Interviewer: How does an antibody grip a helical surface where small nonpolar side chains lie among acids and lysines? That is the problem posed by this site on horse uteroglobin.

The target sequence: EICQSFADIIQGLFLGTPASFEAAVEPFKPDADMKAATTQLKTLVDFLPKNTKDSILKLMDKIAKSPLCA

The starting Fv: VH: QVQLQQSGPRLVRPSQTLSLTCAISGDSITSSSVVWNWIRQSPSRGLEWLGYTYYTNQWKNDYAVSVKSRITVNPDTSRNQFTLQLNSVTPEDTALYYCARELSKPSENYWGQGTLVTVSS VL: QSALTQPASVSGSPGQSITISCTGTSSDIGTGGYVSWYQQHPDKAPKVLLYYVDKRPSGVSSRFSGSKSGNTASLTISGLQAEDQADYHCSSISKSEAGVFGGGTKLTVL

Here is the predicted structure of the unmutated complex.
Amino acid sequence: EICQSFADIIQGLFLGTPASFEAAVEPFKPDADMKAATTQLKTLVDFLPKNTKDSILKLMDKIAKSPLCA
Amino acid sequence: QVQLQQSGPRLVRPSQTLSLTCAISGDSITSSSVVWNWIRQSPSRGLEWLGYTYYTNQWKNDYAVSVKSRITVNPDTSRNQFTLQLNSVTPEDTALYYCARELSKPSENYWGQGTLVTVSS
Amino acid sequence: QSALTQPASVSGSPGQSITISCTGTSSDIGTGGYVSWYQQHPDKAPKVLLYYVDKRPSGVSSRFSGSKSGNTASLTISGLQAEDQADYHCSSISKSEAGVFGGGTKLTVL
């Protein structure tokens, strides 16, 4: 089963604001390069068409609920 | 259940400092994943985001450009609350002030009851 | 000063559908899915009606739907009812500010 904190990170990446996403990742103590990379990723995700983001989120949900993630 | 309880004066004189408090119950002000906001609402300007604070291994703040020179948002961990301080107020700062809890899941966002502050002589 | 433009008011009769627009720029509405809508009844705090353009929180009627095209987001209310009479606010973020709101729209149910 996938960690709930990771599922929350994926939700924040696609659905959250940049500030709330930064807040959600900070407990995992990202270094400066990790912060820069995830900020760039957030920017790229925010430019994706909505139907593309919706399809990715649906797949992420299927993965998280799969027996293969046990 | 999370609740936000607002308090503070309802009347402030021009040039003075407006101070409002938002007390938190059912959550910790140092909770990760939470951004603590102040927003105000007036008939002429509508809803207006003012600023936020949030905690990681340190406190971080950001403020709206329109008020950045006059505003401070301060956390108080011992009382589990955060405050808005707006200096040098004018009648244009008359508004209904809200504190709000923002999560990375926006469906769980929650606003306080609001405090009407009038700035007049 | 509102960064997002909404009509000041809209009206409709019970049973009709109405749409409220929210227009911004490529640096706010035109970015990813941060568009939220808030419903505010008189003397009440705003409540989240929609987030991520078109997602409904638990307990929000399917009569409320949202969409976005270019720099304009839209809230559609179908099957208009008397209790829908309220103020409606859109919001997003911009490159320069963590939160921006529209000027609000007063919906009158005739």

Designer: It has to cover the nonpolar patches while finding partners for any polar groups it buries. All structures and outcomes here come from computation, not experiment. Numbering is sequential along each chain; antibody residues carry VH or VL, and the rest are the target's.

Interviewer: What does VL Y34Q, in CDR-L1, do?

Designer: It ranks higher and becomes the incumbent, the design to build on. The tyrosine rests against G16 and D46 and hydrogen-bonds to K42 and D46. Glutamine instead bonds to the backbone of F14 and G16, suggesting that a slim, flexible amide suits this helix end better than a ring.

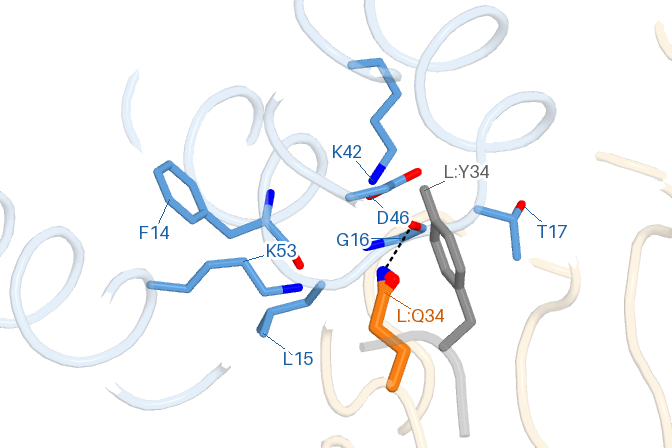
VL Y34Q near target F14, G16, K42 and D46, with the old side chain gray, the new one orange and target residues blue. Throughout, dashed lines are the polar contacts of just the one model drawn; the text goes by what most predictions agree on, which may be fewer bonds.

Interviewer: And VH K60N, in CDR-H2?

Designer: Predicted binding is about the same, so the incumbent stays. Asparagine gives up the lysine's salt bridge to E22, which therefore seems dispensable.

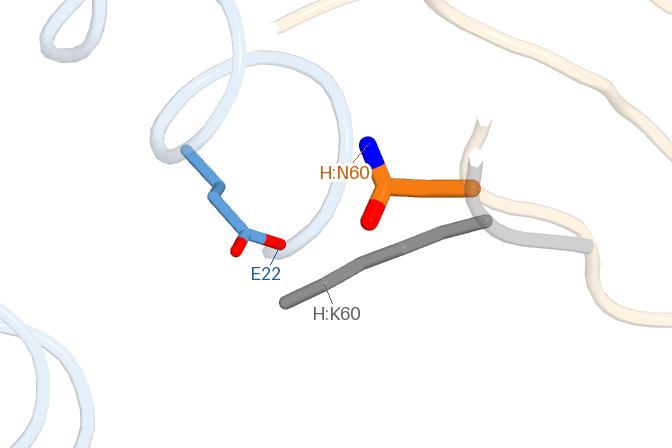
VH K60N beside target E22.

Interviewer: What about VH L103T with VL I93L, in the two CDR3 loops?

Designer: The mutant ranks level and is set aside. Either residue at VH 103 only grazes S20. VL L93 keeps the contact with T17 and adds P18, without evident benefit.

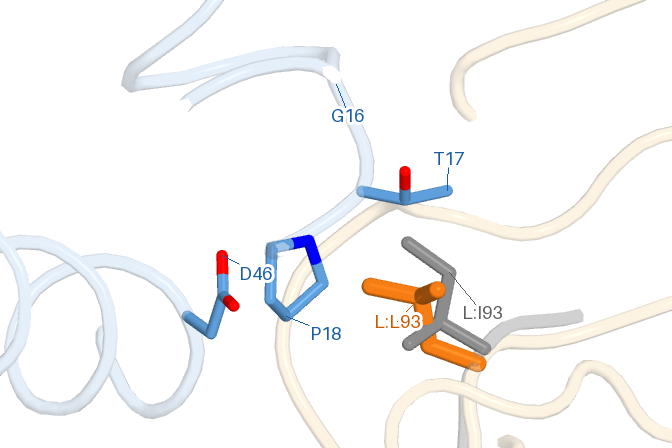
VL I93L near target T17 and P18.

Interviewer: Suppose we combine VH S32F, VH K60Y and VL Q34V.

Designer: Predicted binding is far weaker, and no reliable bound structure emerges. The original residues meet E26 and P27, E22, and the F14 and G16 backbone, respectively. Valine cannot reproduce glutamine's side-chain hydrogen bonds, but either new ring could also be responsible.

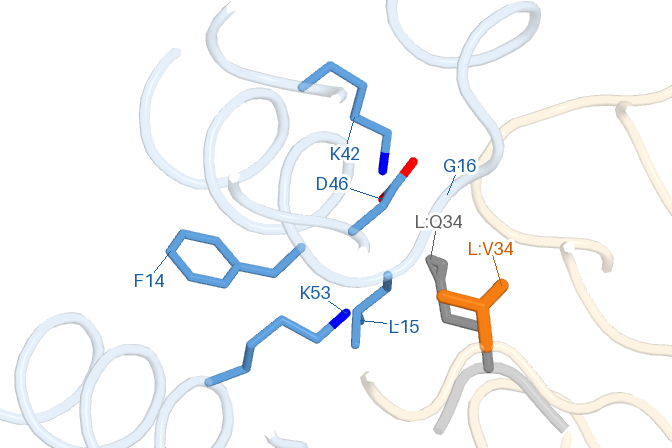
VL Q34V near target F14, L15 and G16.

Interviewer: How do VH N57G, VL G33D and VL K55R fare?

Designer: Together they are predicted to strengthen binding, and all join the incumbent. In CDR-L1, aspartate lies against K50, which glycine hardly reaches, and pairs with K53. In CDR-L2, arginine replaces an unengaged lysine, contacting L15 and forming a salt bridge with target D54. VH G57 trades a hydrogen bond to K35 for one from its backbone to E26. Matching charges plausibly helps, though no substitution is isolated.

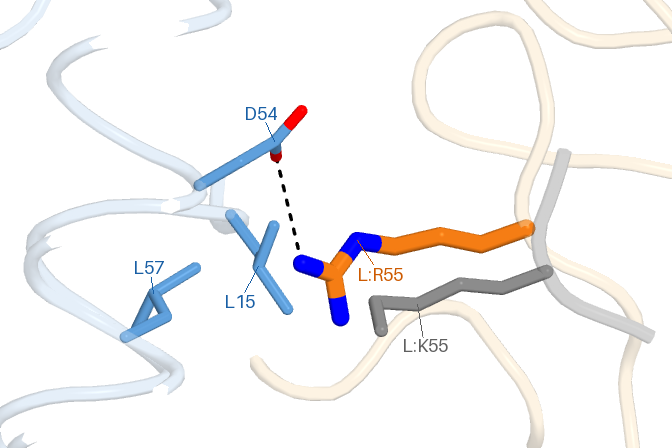
VL K55R near target L15, D54 and L57.

Interviewer: What happens with VH S104L and VH K105L, in CDR-H3?

Designer: The ranking hardly moves, and neither is kept. VH L104 extends from S20 to G12 and F21, while VH L105 touches D8, Q11 and L15. The lysine's salt bridge to D8 and a nearby hydrogen bond to T17 disappear, perhaps cancelling the extra nonpolar contact.

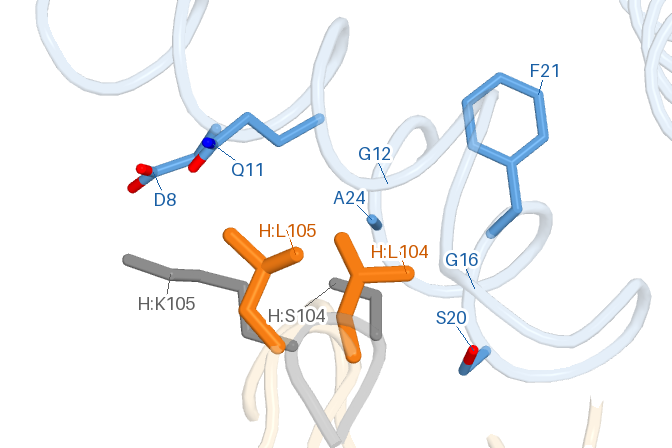
VH S104L and VH K105L near target D8, Q11, G12, S20 and F21.

Interviewer: And VL I93L with VL G99L, both in CDR-L3?

Designer: This mutant ranks higher and takes over as incumbent. VL L93 reaches T17, which the isoleucine no longer steadily touches, and VL E97 settles against P18. VL L99 makes no lasting contact. It may shape the loop, since VL I93L brings no gain in its earlier pairing, but the contacts leave the cause open.

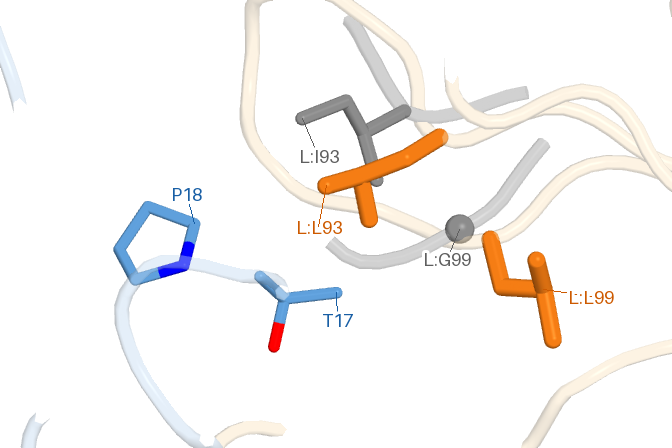
VL I93L and VL G99L with target T17 and P18.

Interviewer: What of VH S33Y, VH Y54V and VH T56Q?

Designer: They rank lower and are dropped. Valine touches A23 but loses the tyrosine's contact with A19 and hydrogen bond to E22. VH Q56 gains a bond to E22, and VH Y33 a backbone bond to A23. Losing the CDR-H2 ring may outweigh both.

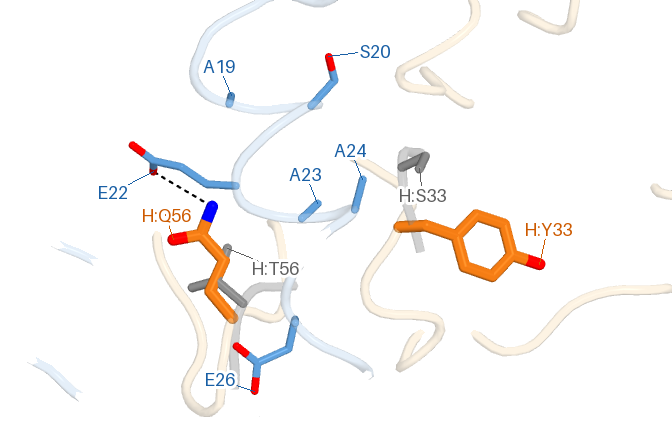
VH T56Q and VH S33Y near target E22, A23 and A24.

Interviewer: Take VH V34F, VH K60N and VH S104H.

Designer: Predicted binding is essentially unchanged, so the incumbent stands. Phenylalanine, like valine, only skims A23, and histidine exchanges several glancing contacts for one with T17. The E22 salt bridge again goes at no net cost.

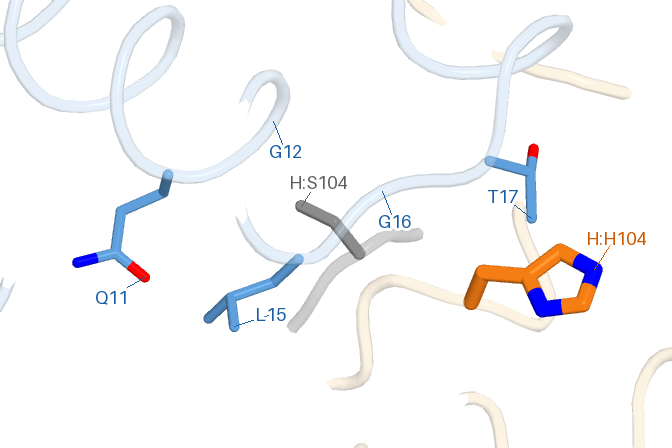
VH S104H near target G16 and T17.

Interviewer: How about VH K105N, VL R55F and VL L93Q?

Designer: That set is predicted to weaken binding. Phenylalanine covers L15 and L57 but cannot pair with target D54 as arginine does. VL Q93 lets go of T17, and VH N105 merely brushes Q11. The lost charge pair is one plausible cause.

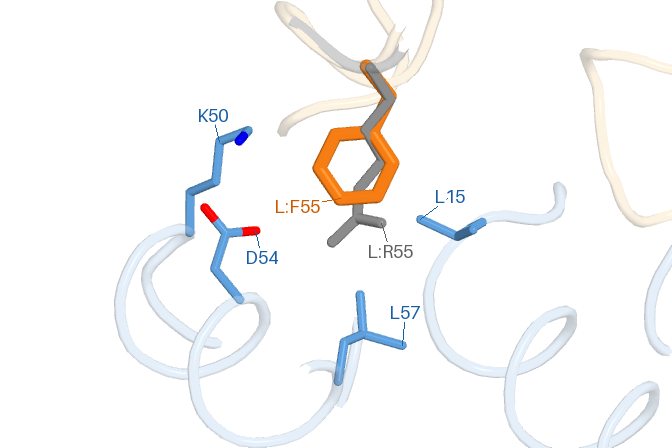
VL R55F near target L15, D54 and L57.

Interviewer: And VH V35Y with VL E97F?

Designer: The mutant ranks far lower, with no trustworthy placement on the target. In the incumbent, the valine sits against A19 and S20, and the glutamate against P18. Aromatic rings may not fit there, though I cannot say which substitution matters.

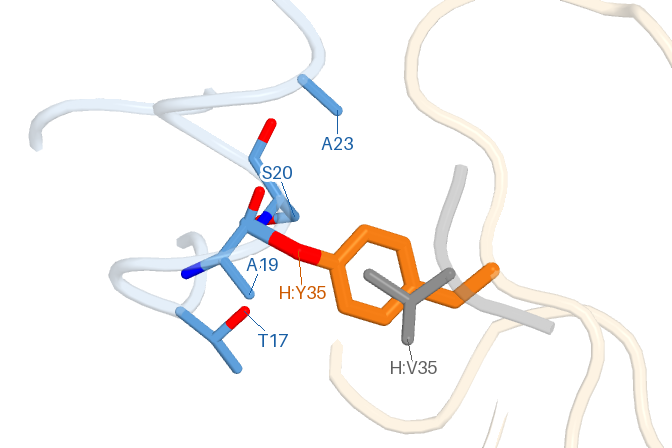
VH V35Y near target A19 and S20.

Interviewer: What does VL S96D do alone?

Designer: It ties with the incumbent and is not kept. Neither residue engages the target steadily, so the added charge appears to have no partner.

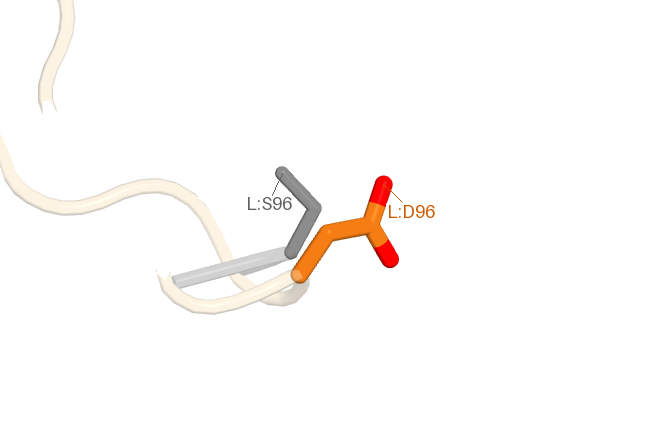
VL S96D, with no target residue close enough to draw.

Interviewer: Consider VH T56N, VL Q34Y and VL L93E.

Designer: Predicted binding is weaker. Tyrosine regains K42 and D46 and still bonds to the G16 backbone, but lacks the bond glutamine now makes to the L15 backbone. VL E93 leaves T17, while VH N56 adds a hydrogen bond to E22. This fits a preference for glutamine at VL 34, without isolating it.

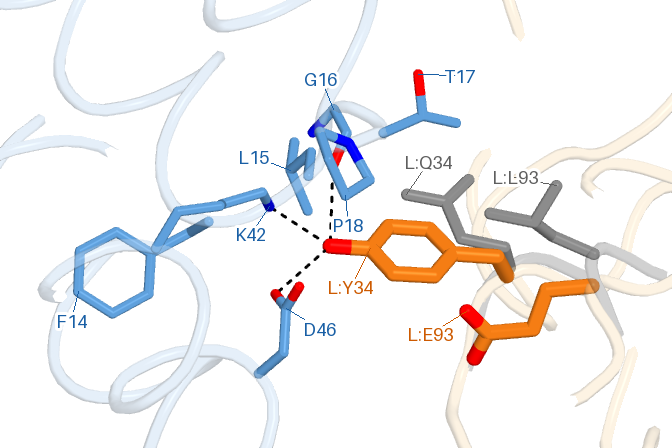
VL Q34Y and VL L93E near target L15, G16, T17, K42 and D46.

Interviewer: What if VL Q34Y comes with VL D33G?

Designer: That pair ranks far below the incumbent. Tyrosine makes much the same exchange, and glycine forfeits both the K50 contact and the K53 salt bridge. The size of the drop suggests that these CDR-L1 neighbours form an important anchor.

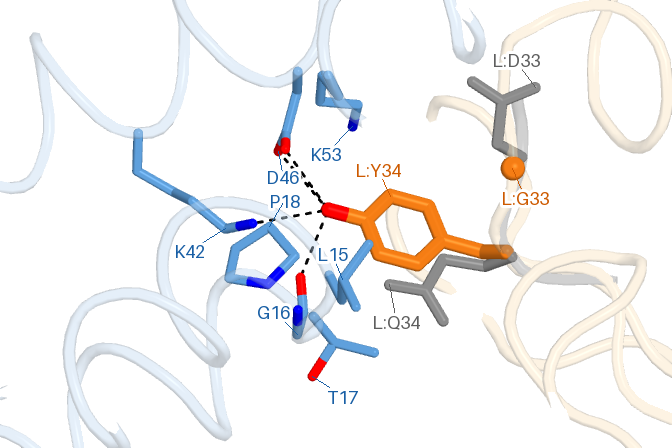
VL Q34Y and VL D33G near target G16, K42, D46 and K53.

Interviewer: And VL L93S?

Designer: It ranks about the same, and leucine stays. Serine loses T17, and VL E97 slips off P18, so neither contact seems essential. That hints at a role for VL G99L in the earlier gain.

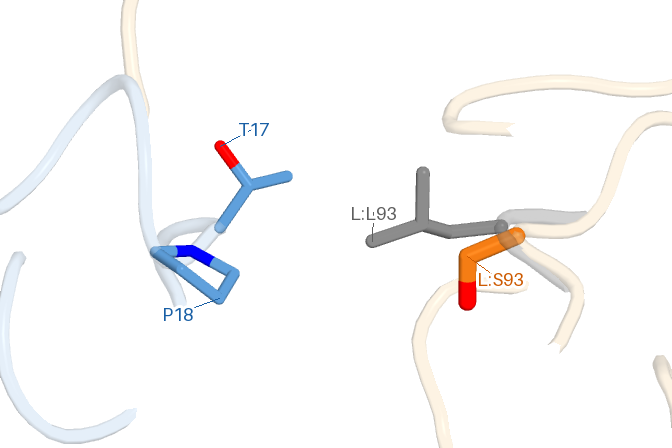
VL L93S near target T17 and P18.

Interviewer: Which design comes out best overall?

Designer: The one carrying VH N57G and VL G33D, Y34Q, K55R, I93L and G99L. It ranks far higher than the start, with moderate confidence in its modelled interface.

Its sequence: VH: QVQLQQSGPRLVRPSQTLSLTCAISGDSITSSSVVWNWIRQSPSRGLEWLGYTYYTGQWKNDYAVSVKSRITVNPDTSRNQFTLQLNSVTPEDTALYYCARELSKPSENYWGQGTLVTVSS VL: QSALTQPASVSGSPGQSITISCTGTSSDIGTGDQVSWYQQHPDKAPKVLLYYVDRRPSGVSSRFSGSKSGNTASLTISGLQAEDQADYHCSSLSKSEALVFGGGTKLTVL

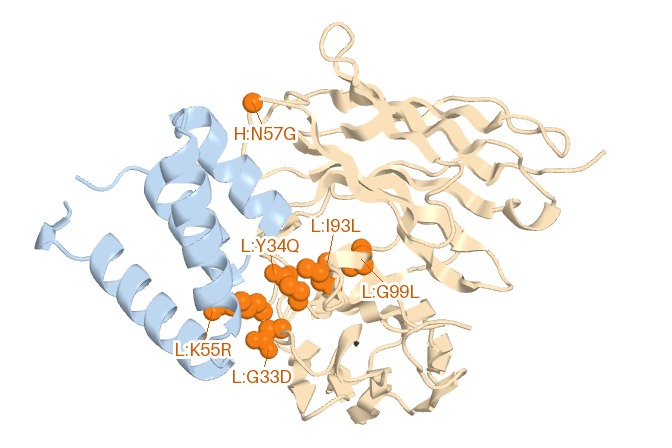
The whole final complex, with the target pale blue, the binder pale orange and side chains that differ from the start as orange spheres.

Interviewer: So what does this target want from a binder?

Designer: The predictions favor glutamine at VL 34, bonding to the backbone around G16; that is the only gain traced to a single substitution. Combined changes support an acid at VL 33 facing K53 and arginine at VL 55 facing target D54. They also favor keeping tyrosine at VH 54, compact valine at VH 35, glycine at VH 57 and leucine at VL 99. VH 60, VH 104, VH 105 and VL 93 tolerate some variation. The predictions argue against tyrosine at VL 34 and against adding rings at VH 35 and VL 97 together, while extra nonpolar contact from CDR-H3 brings no evident reward.